# Side-chain swaps in a minibinder against a Prasinovirus protein

The target was a cytidyltransferase-like domain-containing protein from an unclassified Prasinovirus.

Target sequence: MKSVVFTYGRFNPPHKGHRLMIEQVIETARRTNKTPVVVVSHSYGNAKNPLPVENKVRILRRWFPGVTILTSAKDRSIAKIAQNFNKNSIMVVGANRQNSFKFLNFKKVAVSRTPNAPSATMARAAALAGNTRAFKNMTGYNLTNNLRNKVVKAKSKK

Starting binder sequence: MKVTDLDIGIAFFSIYDNNGSKEAIEKAAKKLREKGVNITASDIKIEDDEEQISAFYNLVKRKQQ

Folding the sequences together gives this model.
């Protein structure tokens, strides 16, 4: 069993708020001499999840090449993945989400949301509108035609 | 056998990670029934929103009789 510092999310698409969360994972892991881990939801195919897990992972690896990335699967939720972590592992979580993860018996490190923090909903809306400037401001990377097409296609699915 | 907080969390995130689909909800309800919870898929109202875990927890606890 590994001693890790981890976080979990959809990351669809990854944005600057997620980047700040993962920076906290890395810093906490460095400070506590543990392995930094990001667990990415495999959710895909509806309006809230336009990108398949591979695209999300690729962006996160570009930002953080030294971080271990794990993905959920249909029958392997975050709860099952976390059972493989050593009991002294630490979960980094948004302050507003601490109660959502009480069922995971790990120490929690809360990250407070800044006032103008982007959301995945806002990033998807910017992509749908073709607002390349707003999208880049929220995410730190360019809105490509491929990424926008995935958001547009997912919006038409219910 | 009593349902645990871990069982509830597993059930919730199996629905959440699978987009709140009917199939995922029915599977989660079945697994909870195997743990003695008197719950059906129609009892579960998850709209693909993580903040609903507290309501889900309370629902499962009410159905464990």
């Amino acid at each position: 069993m590994k001693s890790v510092v981890f976080t979990y999310g959809r990351f669809n698409p990854p944005h600057k708020g997620h980047r700040l969360m993962i920076e906290q994972v890395i810093e906490t892991a460095r400070r506590t001499n543990k392995t930094p881990v990001v667990v990415v939801s495999h959710s895909y195919g509806n309006a809230k999840n336009p990108l398949p897990v591979e695209n999300k992972v690729r962006i996160l690896r570009r930002w953080f090449p030294g971080v271990t990335i794990l993905t959920s699967a249909k029958d392997r939720s975050i709860a099952k993945i976390a059972q493989n972590f050593n009991k002294n592992s630490i979960m980094v979580v948004g302050a507003n989400r601490q109660n959502s993860f009480k069922f995971l018996n790990f120490k929690k490190v809360a990250v407070s949301r800044t006032p103008n923090a982007p959301s995945a909903t806002m990033a998807r809306a910017a992509a749908l509108a073709g607002n390349t400037r707003a999208f880049k401001n929220m995410t730190g990377y360019n809105l490509t035609n491929n990424l926008r097409n995935k958001v547009v296609k997912a919006k038409s699915k219910k | 056998m009593k349902v645990t907080d871990l069982d509830i969390g597993i059930a919730f995130f199996s629905i959440y990670d699978n987009n709140g689909s009917k199939e995922a909800i029915e599977k989660a309800a079945k697994k909870l029934r195997e743990k003695g919870v008197n719950i059906t898929a129609s009892d579960i109202k998850i709209e693909d929103d993580e903040e609903q875990i507290s309501a889900f927890y309370n629902l499962v606890k009410r159905k464990q009789q």

All structures and effects on binding described here were computed, not measured by experiment.

Step 1. With L6->M, in its first helix, the binder was predicted to grip the target about as well as before. Leucine had rested against the target's F103, and methionine did the same. One flexible nonpolar side chain apparently served as well as another beside this aromatic ring. The starting sequence remained the working design.

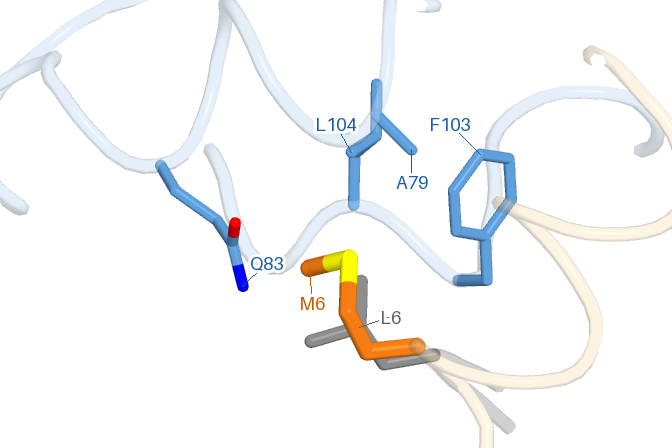
The L6->M swap near target residues A79, Q83, F103 and L104, with the old side chain in gray, the new one in orange and the target's residues in blue. Dashes in these pictures mark polar contacts in a single prediction; the discussion ignores those that don't recur across predictions.

Step 2. The swap was E51->L, in the binder's third helix, and the computed verdict was neutral for binding. Neither glutamate nor leucine kept a lasting contact with the target, which probably explains why removing the charge mattered so little. Elsewhere, the backbone of binder Y16 lost its hydrogen bond to target R10 at no evident cost. The swap was not kept.

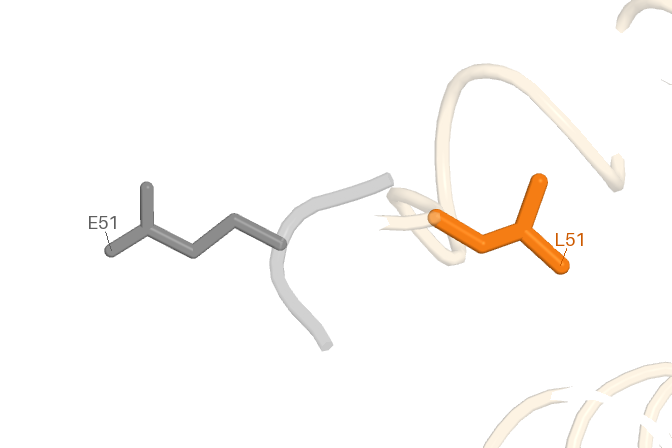
The E51->L swap, with the old binder laid onto the new pose and no target residue near enough to be drawn.

Step 3. For predicted binding, D5->L in the first helix was inconsequential. Aspartate had only grazed the target's F103, whereas leucine settled against it. Although a nonpolar side chain suits a phenyl ring, binder L6, F13 and I53 already touched this one, so further cover may have had little to add. The working design retained D5.

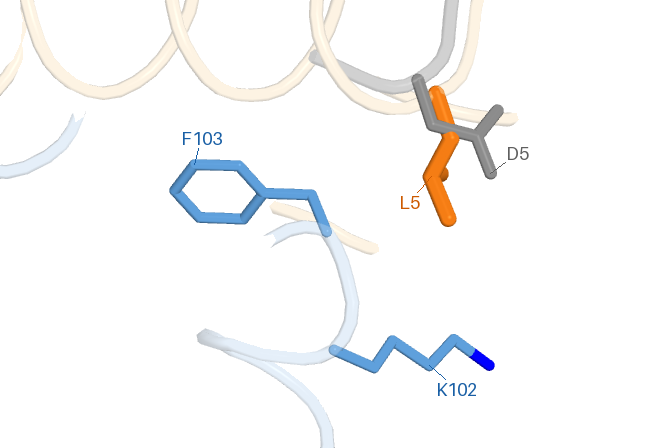
The D5->L swap beside target residues K102 and F103.

Step 4. When G9->V and F13->S were made together in the first helix, the binder was predicted to bind far worse. Binder F13 had nestled among the target's Y8, I78, F101 and F103, while G9 had just brushed F103. The variant could not be placed reliably on the target, so its contacts were unknown. A small polar serine would probably leave that hydrophobic patch unfilled, and valine might crowd the helix against the target, but the two effects could not be separated. Both swaps were discarded.

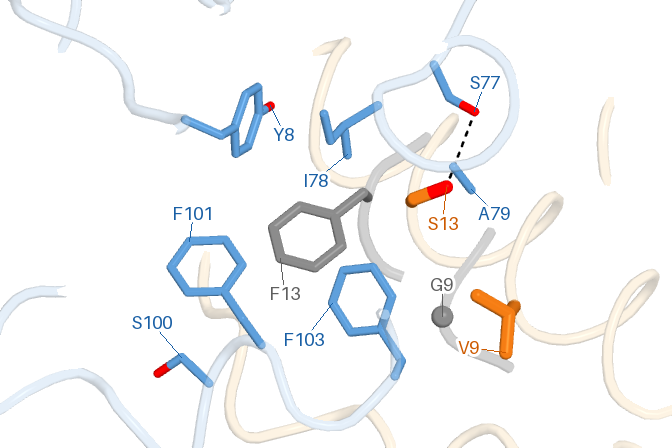
The F13->S and G9->V swaps with target residues Y8, S77, I78, A79, S100, F101 and F103.

Step 5. A variant combining Y16->D in the first helix with D48->Q in a loop was assessed, and the prediction was strongly detrimental. Binder Y16 had lain against the target's R10 and hydrogen-bonded to it. Binder D48 had formed a salt bridge with the same arginine, a hydrogen bond to target N46 and, through its backbone, another to target K48. No dependable pose emerged for the variant. Stripping R10 of both an aromatic neighbour and its salt-bridge partner was a plausible cause, though neither swap was tested alone. The working design stayed as it was.

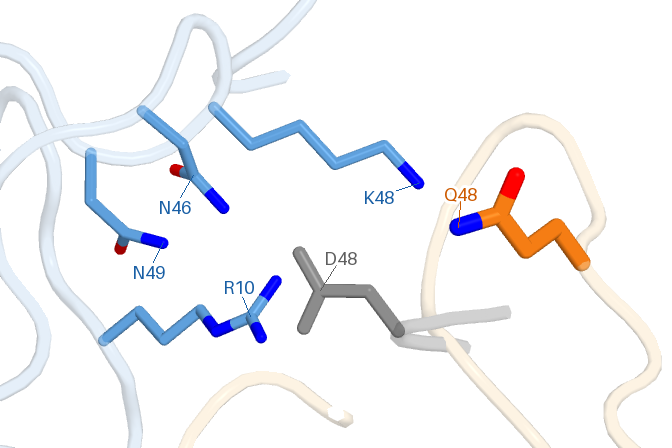
The D48->Q swap, with the variant laid onto the earlier design's pose, near target residues R10, N46, K48 and N49.

Step 6. In the model, G9->E with D17->Q, both in the first helix, appeared to leave the binder far worse at binding the target. The side chain of binder D17 had hydrogen-bonded to target Y8 and S41, and its backbone to H42 and S43. The variant's position on the target was uncertain. A neutral amide may have been a poor substitute for the carboxylate, or glutamate at position 9 may have forced bulk and charge against the target's F103. Neither swap was carried forward.

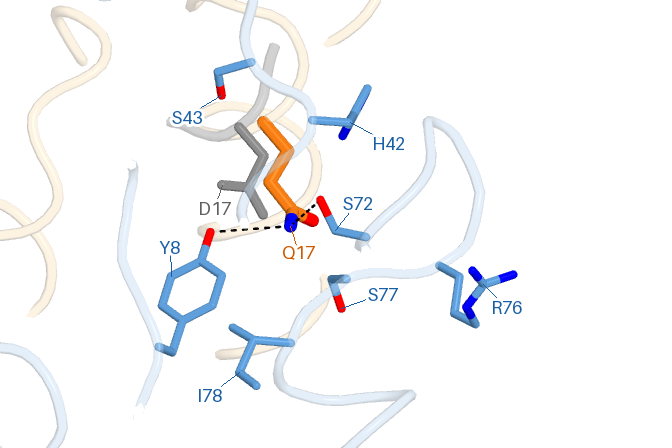
The D17->Q swap among target residues Y8, H42, S43, S72, R76, S77 and I78.

Step 7. With I53->M in the third helix, the binder's predicted grip was about the same. Methionine lay against the target's S100 and F103, as isoleucine had, suggesting that the site accepted either nonpolar shape. Binder L6 also came to touch target Q83, and binder I10 reached target K80, without apparent benefit. The working design kept I53.

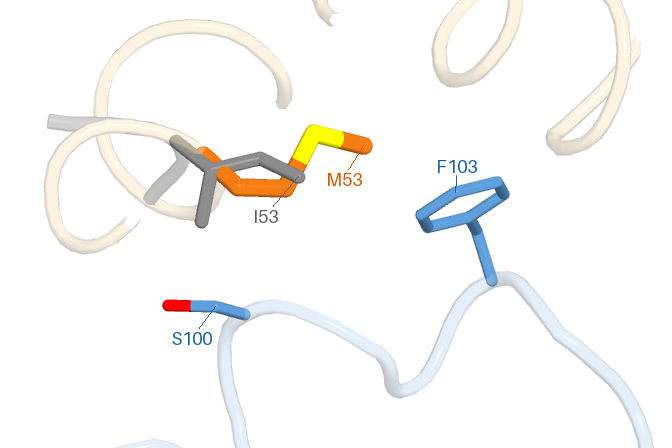
The I53->M swap beside target residues S100 and F103.

Step 8. The swap was D17->H, in the first helix, and the computed verdict was destabilizing for binding. Aspartate's hydrogen bonds to target Y8 and the S41 to S43 stretch gave way to a pose too uncertain to interpret. Because this swap stood alone, it showed that position 17 itself was sensitive. A bulky, largely neutral ring probably suited the target's hydroxyl groups less well than a carboxylate did. Histidine was rejected.

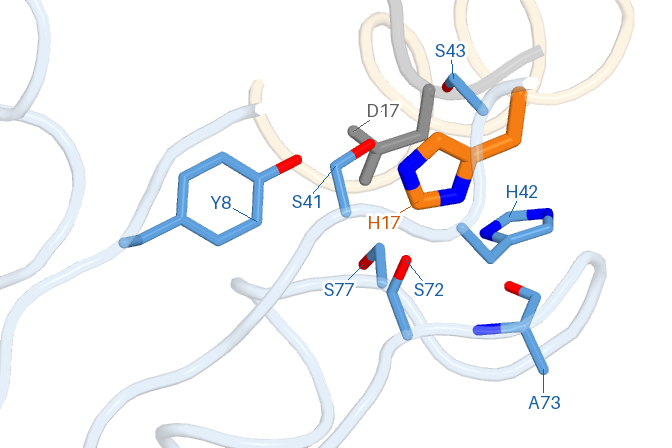
The D17->H swap among target residues Y8, S41, H42, S43, S72, A73 and S77.

Step 9. For modelled binding, D5->F in the first helix made no real difference. Despite its size, phenylalanine only skimmed the target's F103, as aspartate had, and binder N19 lost a hydrogen bond to target N49. Together with step 3, this suggested that position 5 lay at the rim of the interface, where extra hydrophobic surface earned little. The swap was set aside.

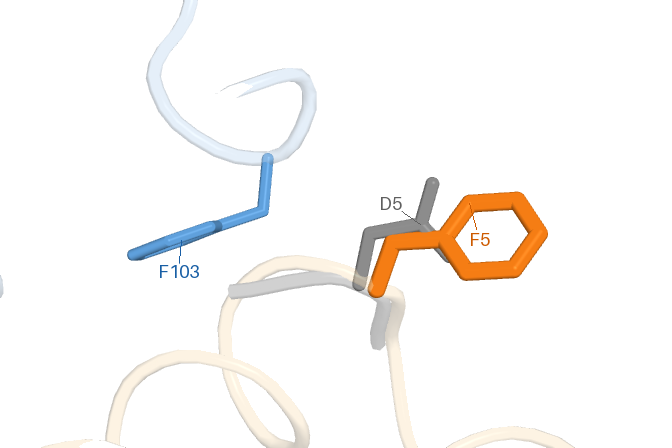
The D5->F swap beside target residue F103.

Step 10. When Y16->F was made in the first helix, the binder was expected to bind about equally well. Phenylalanine still leaned on the target's R10, although the side-chain and backbone hydrogen bonds to it disappeared, as did the bond from binder N19 to target N49. Aromatic rings pair favorably with arginine's flat, positively charged end, and the ring seemed to matter more here than the hydroxyl. The working design retained Y16.

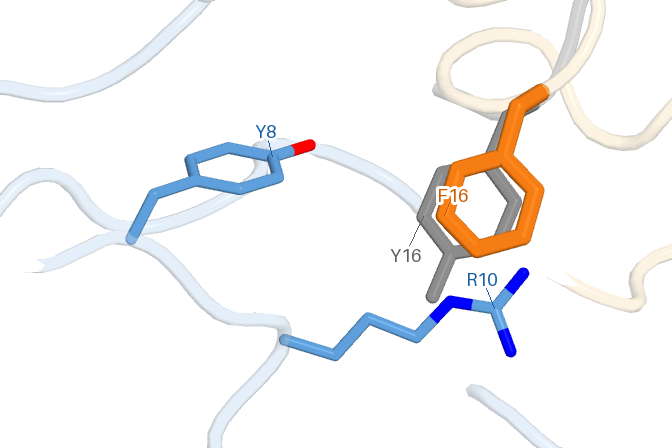
The Y16->F swap with target residues Y8 and R10.

Step 11. The E50->L variant, altered in the third helix, was assessed, and the prediction was beneficial. Glutamate had lain against the target's R97 and F101 and formed a salt bridge with R97. Leucine gave up the bridge, kept both packing partners and also touched target S100. Exposed salt bridges often yield little because both charges must shed water, so nonpolar cover for F101 and the arginine's hydrocarbon stem was probably worth more. L50 entered the working design.

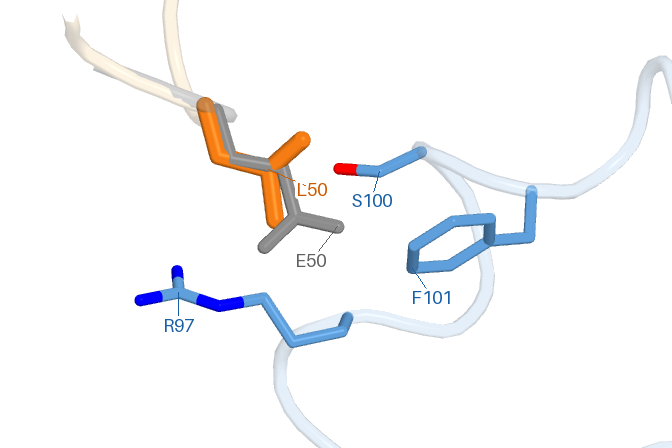
The E50->L swap with target residues R97, S100 and F101.

Step 12. In the model, K27->S in the second helix appeared to leave the binder no better or worse than the new working design. Lysine had formed a salt bridge with the target's D75, whereas the short serine found no lasting partner. This ion pair therefore seemed to contribute little. The swap was not adopted.

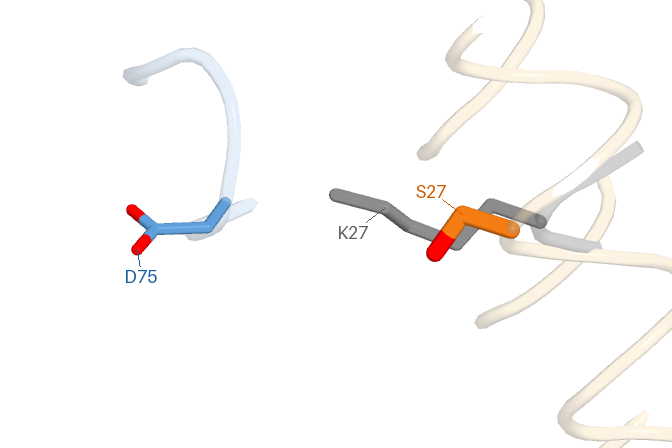
The K27->S swap near target residue D75.

Step 13. With D49->N, in the loop before the third helix, the binder was predicted to hold the target much as before. Neither aspartate nor its neutral counterpart of similar size engaged the target consistently, so there was apparently little to gain or lose. The working design kept D49.

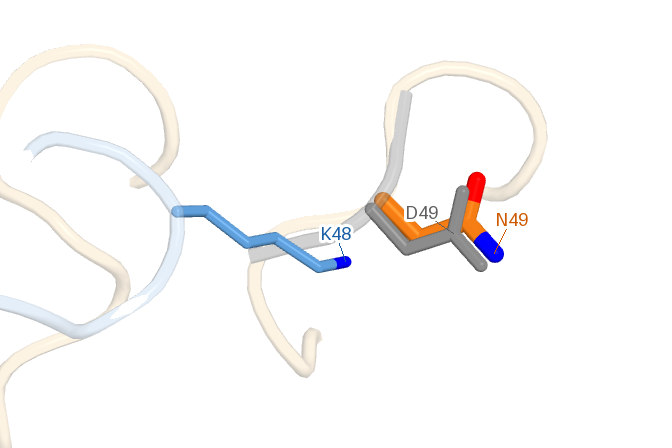
The D49->N swap near target residue K48.

Step 14. The swaps were L6->M in the first helix and D49->Y in the loop, and the computed verdict was stabilizing for binding. Where leucine had touched only the target's F103, methionine now reached Q83 and L104 as well. Tyrosine lay against target K48, giving position 49 a partner that aspartate had lacked. Both contacts made chemical sense, since methionine can bend along an uneven surface and an aromatic ring can shelter a lysine chain. L6->M alone had been neutral in step 1, which hinted at a role for tyrosine or for the combination, but that test preceded L50 and D49->Y was never tried alone. Both swaps joined the working design.

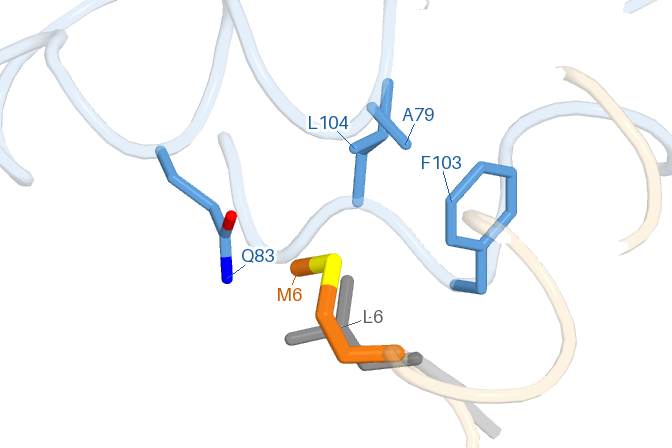
The L6->M swap with target residues A79, Q83, F103 and L104.

Step 15. For predicted binding, D17->E in the first helix was beneficial. Glutamate preserved the hydrogen bond to target Y8 and the one from its own backbone to S43, but let go of S41 and H42. It instead bonded to the target's S72 and the backbone of I78, and rested against Y8 and S77. Nearby, binder Y16 bonded to target R10 through its side chain in place of its backbone, and binder N19 gained a hydrogen bond to target N46. The extra methylene apparently carried the same charge to better-placed donors. Glutamine had offered this length without the charge in step 6, though G9->E clouded that comparison. E17 was carried forward.

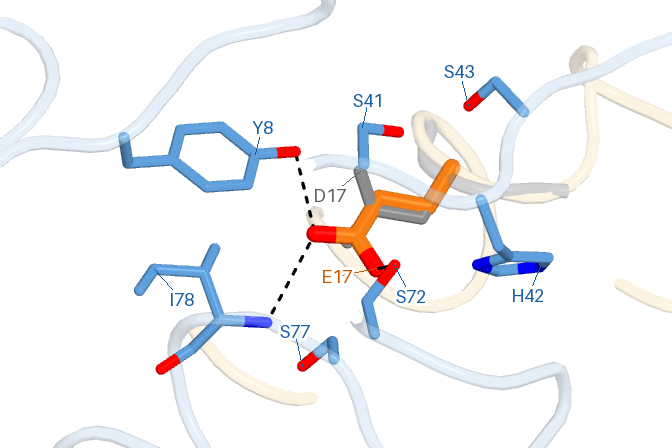
The D17->E swap among target residues Y8, S41, H42, S43, S72, S77 and I78.

Step 16. When the loop swaps D48->P and Y49->D were made together, the binder was predicted to bind about as well as the working design. Proline surrendered the salt bridge with target R10 and the bonds to N46 and K48, but its backbone hydrogen-bonded to R10. Aspartate at position 49 replaced tyrosine's packing with a salt bridge to target K48. Binder Y16 also came against target Y8, while binder N19 and the backbone of L50 gained hydrogen bonds to target N49 and S100, respectively. Gains and losses may have cancelled, and neither swap was kept.

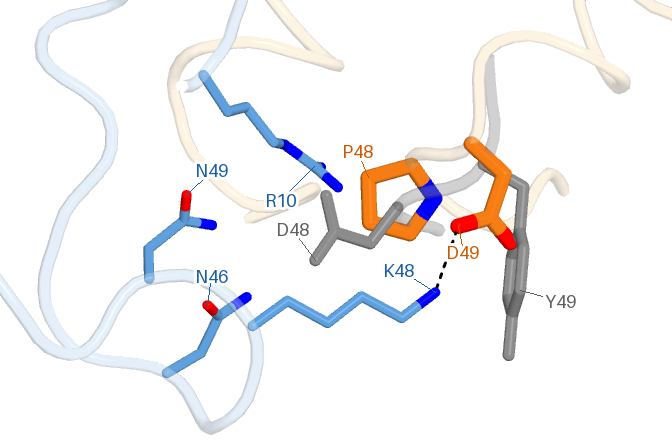
The D48->P and Y49->D swaps with target residues R10, N46, K48 and N49.

Step 17. In the model, Y16->W in the first helix with Q64->A in the third appeared to leave binding neither stronger nor weaker. Tryptophan lost tyrosine's hydrogen bond to the target's R10 but stayed against that arginine and extended to Y8, again suggesting that an aromatic face was the useful feature. Binder position 64 had no settled contact before or after. The working design was unchanged.

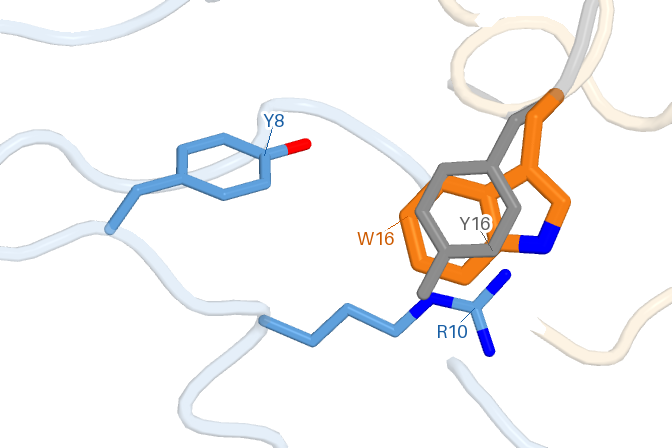
The Y16->W swap with target residues Y8 and R10.

The best design overall was the working design reached in step 15, carrying L6->M, D17->E, D49->Y and E50->L. It was predicted to bind far better than the starting binder, and its interface was modelled with confidence.

Final binder sequence: MKVTDMDIGIAFFSIYENNGSKEAIEKAAKKLREKGVNITASDIKIEDYLEQISAFYNLVKRKQQ

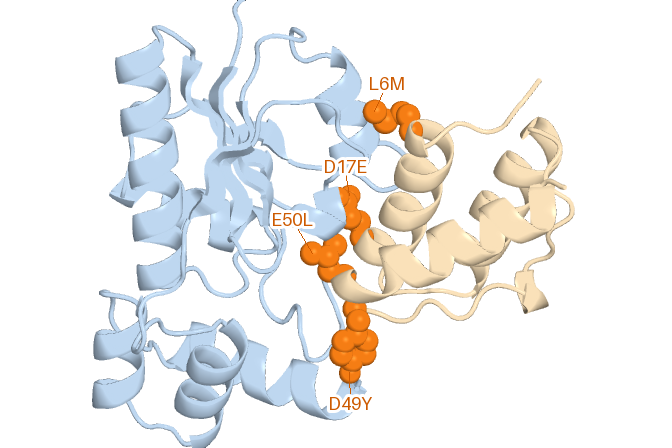
The whole final complex, with the target in pale blue, the binder in pale orange and the side chains that differ from the start as orange spheres.

Against this target, the predictions favored nonpolar cover for the surface around F101 and F103. The binder supplied it with an aromatic F13, flanked by M6 and I53, and with leucine in preference to glutamate at position 50. In the polar site formed by target Y8, S72 and the backbone of I78, they favored a carboxylate at binder position 17, with glutamate ahead of aspartate. Beside target R10, tyrosine, phenylalanine and tryptophan all served at binder position 16. Binder positions 48 and 49 could meet target R10 and K48 with either aspartate and tyrosine or proline and aspartate. Binder I10, N18, N19 and E23 also made contacts, but their preferences went untested.

The predictions argued against histidine at binder position 17. They argued more strongly against paired swaps that enlarged G9 while putting serine at 13 or glutamine at 17, or that removed the ring at 16 together with the acid at 48. They gave no reward for added hydrophobic bulk at positions 5 and 51, and placed little value on the salt bridge from K27.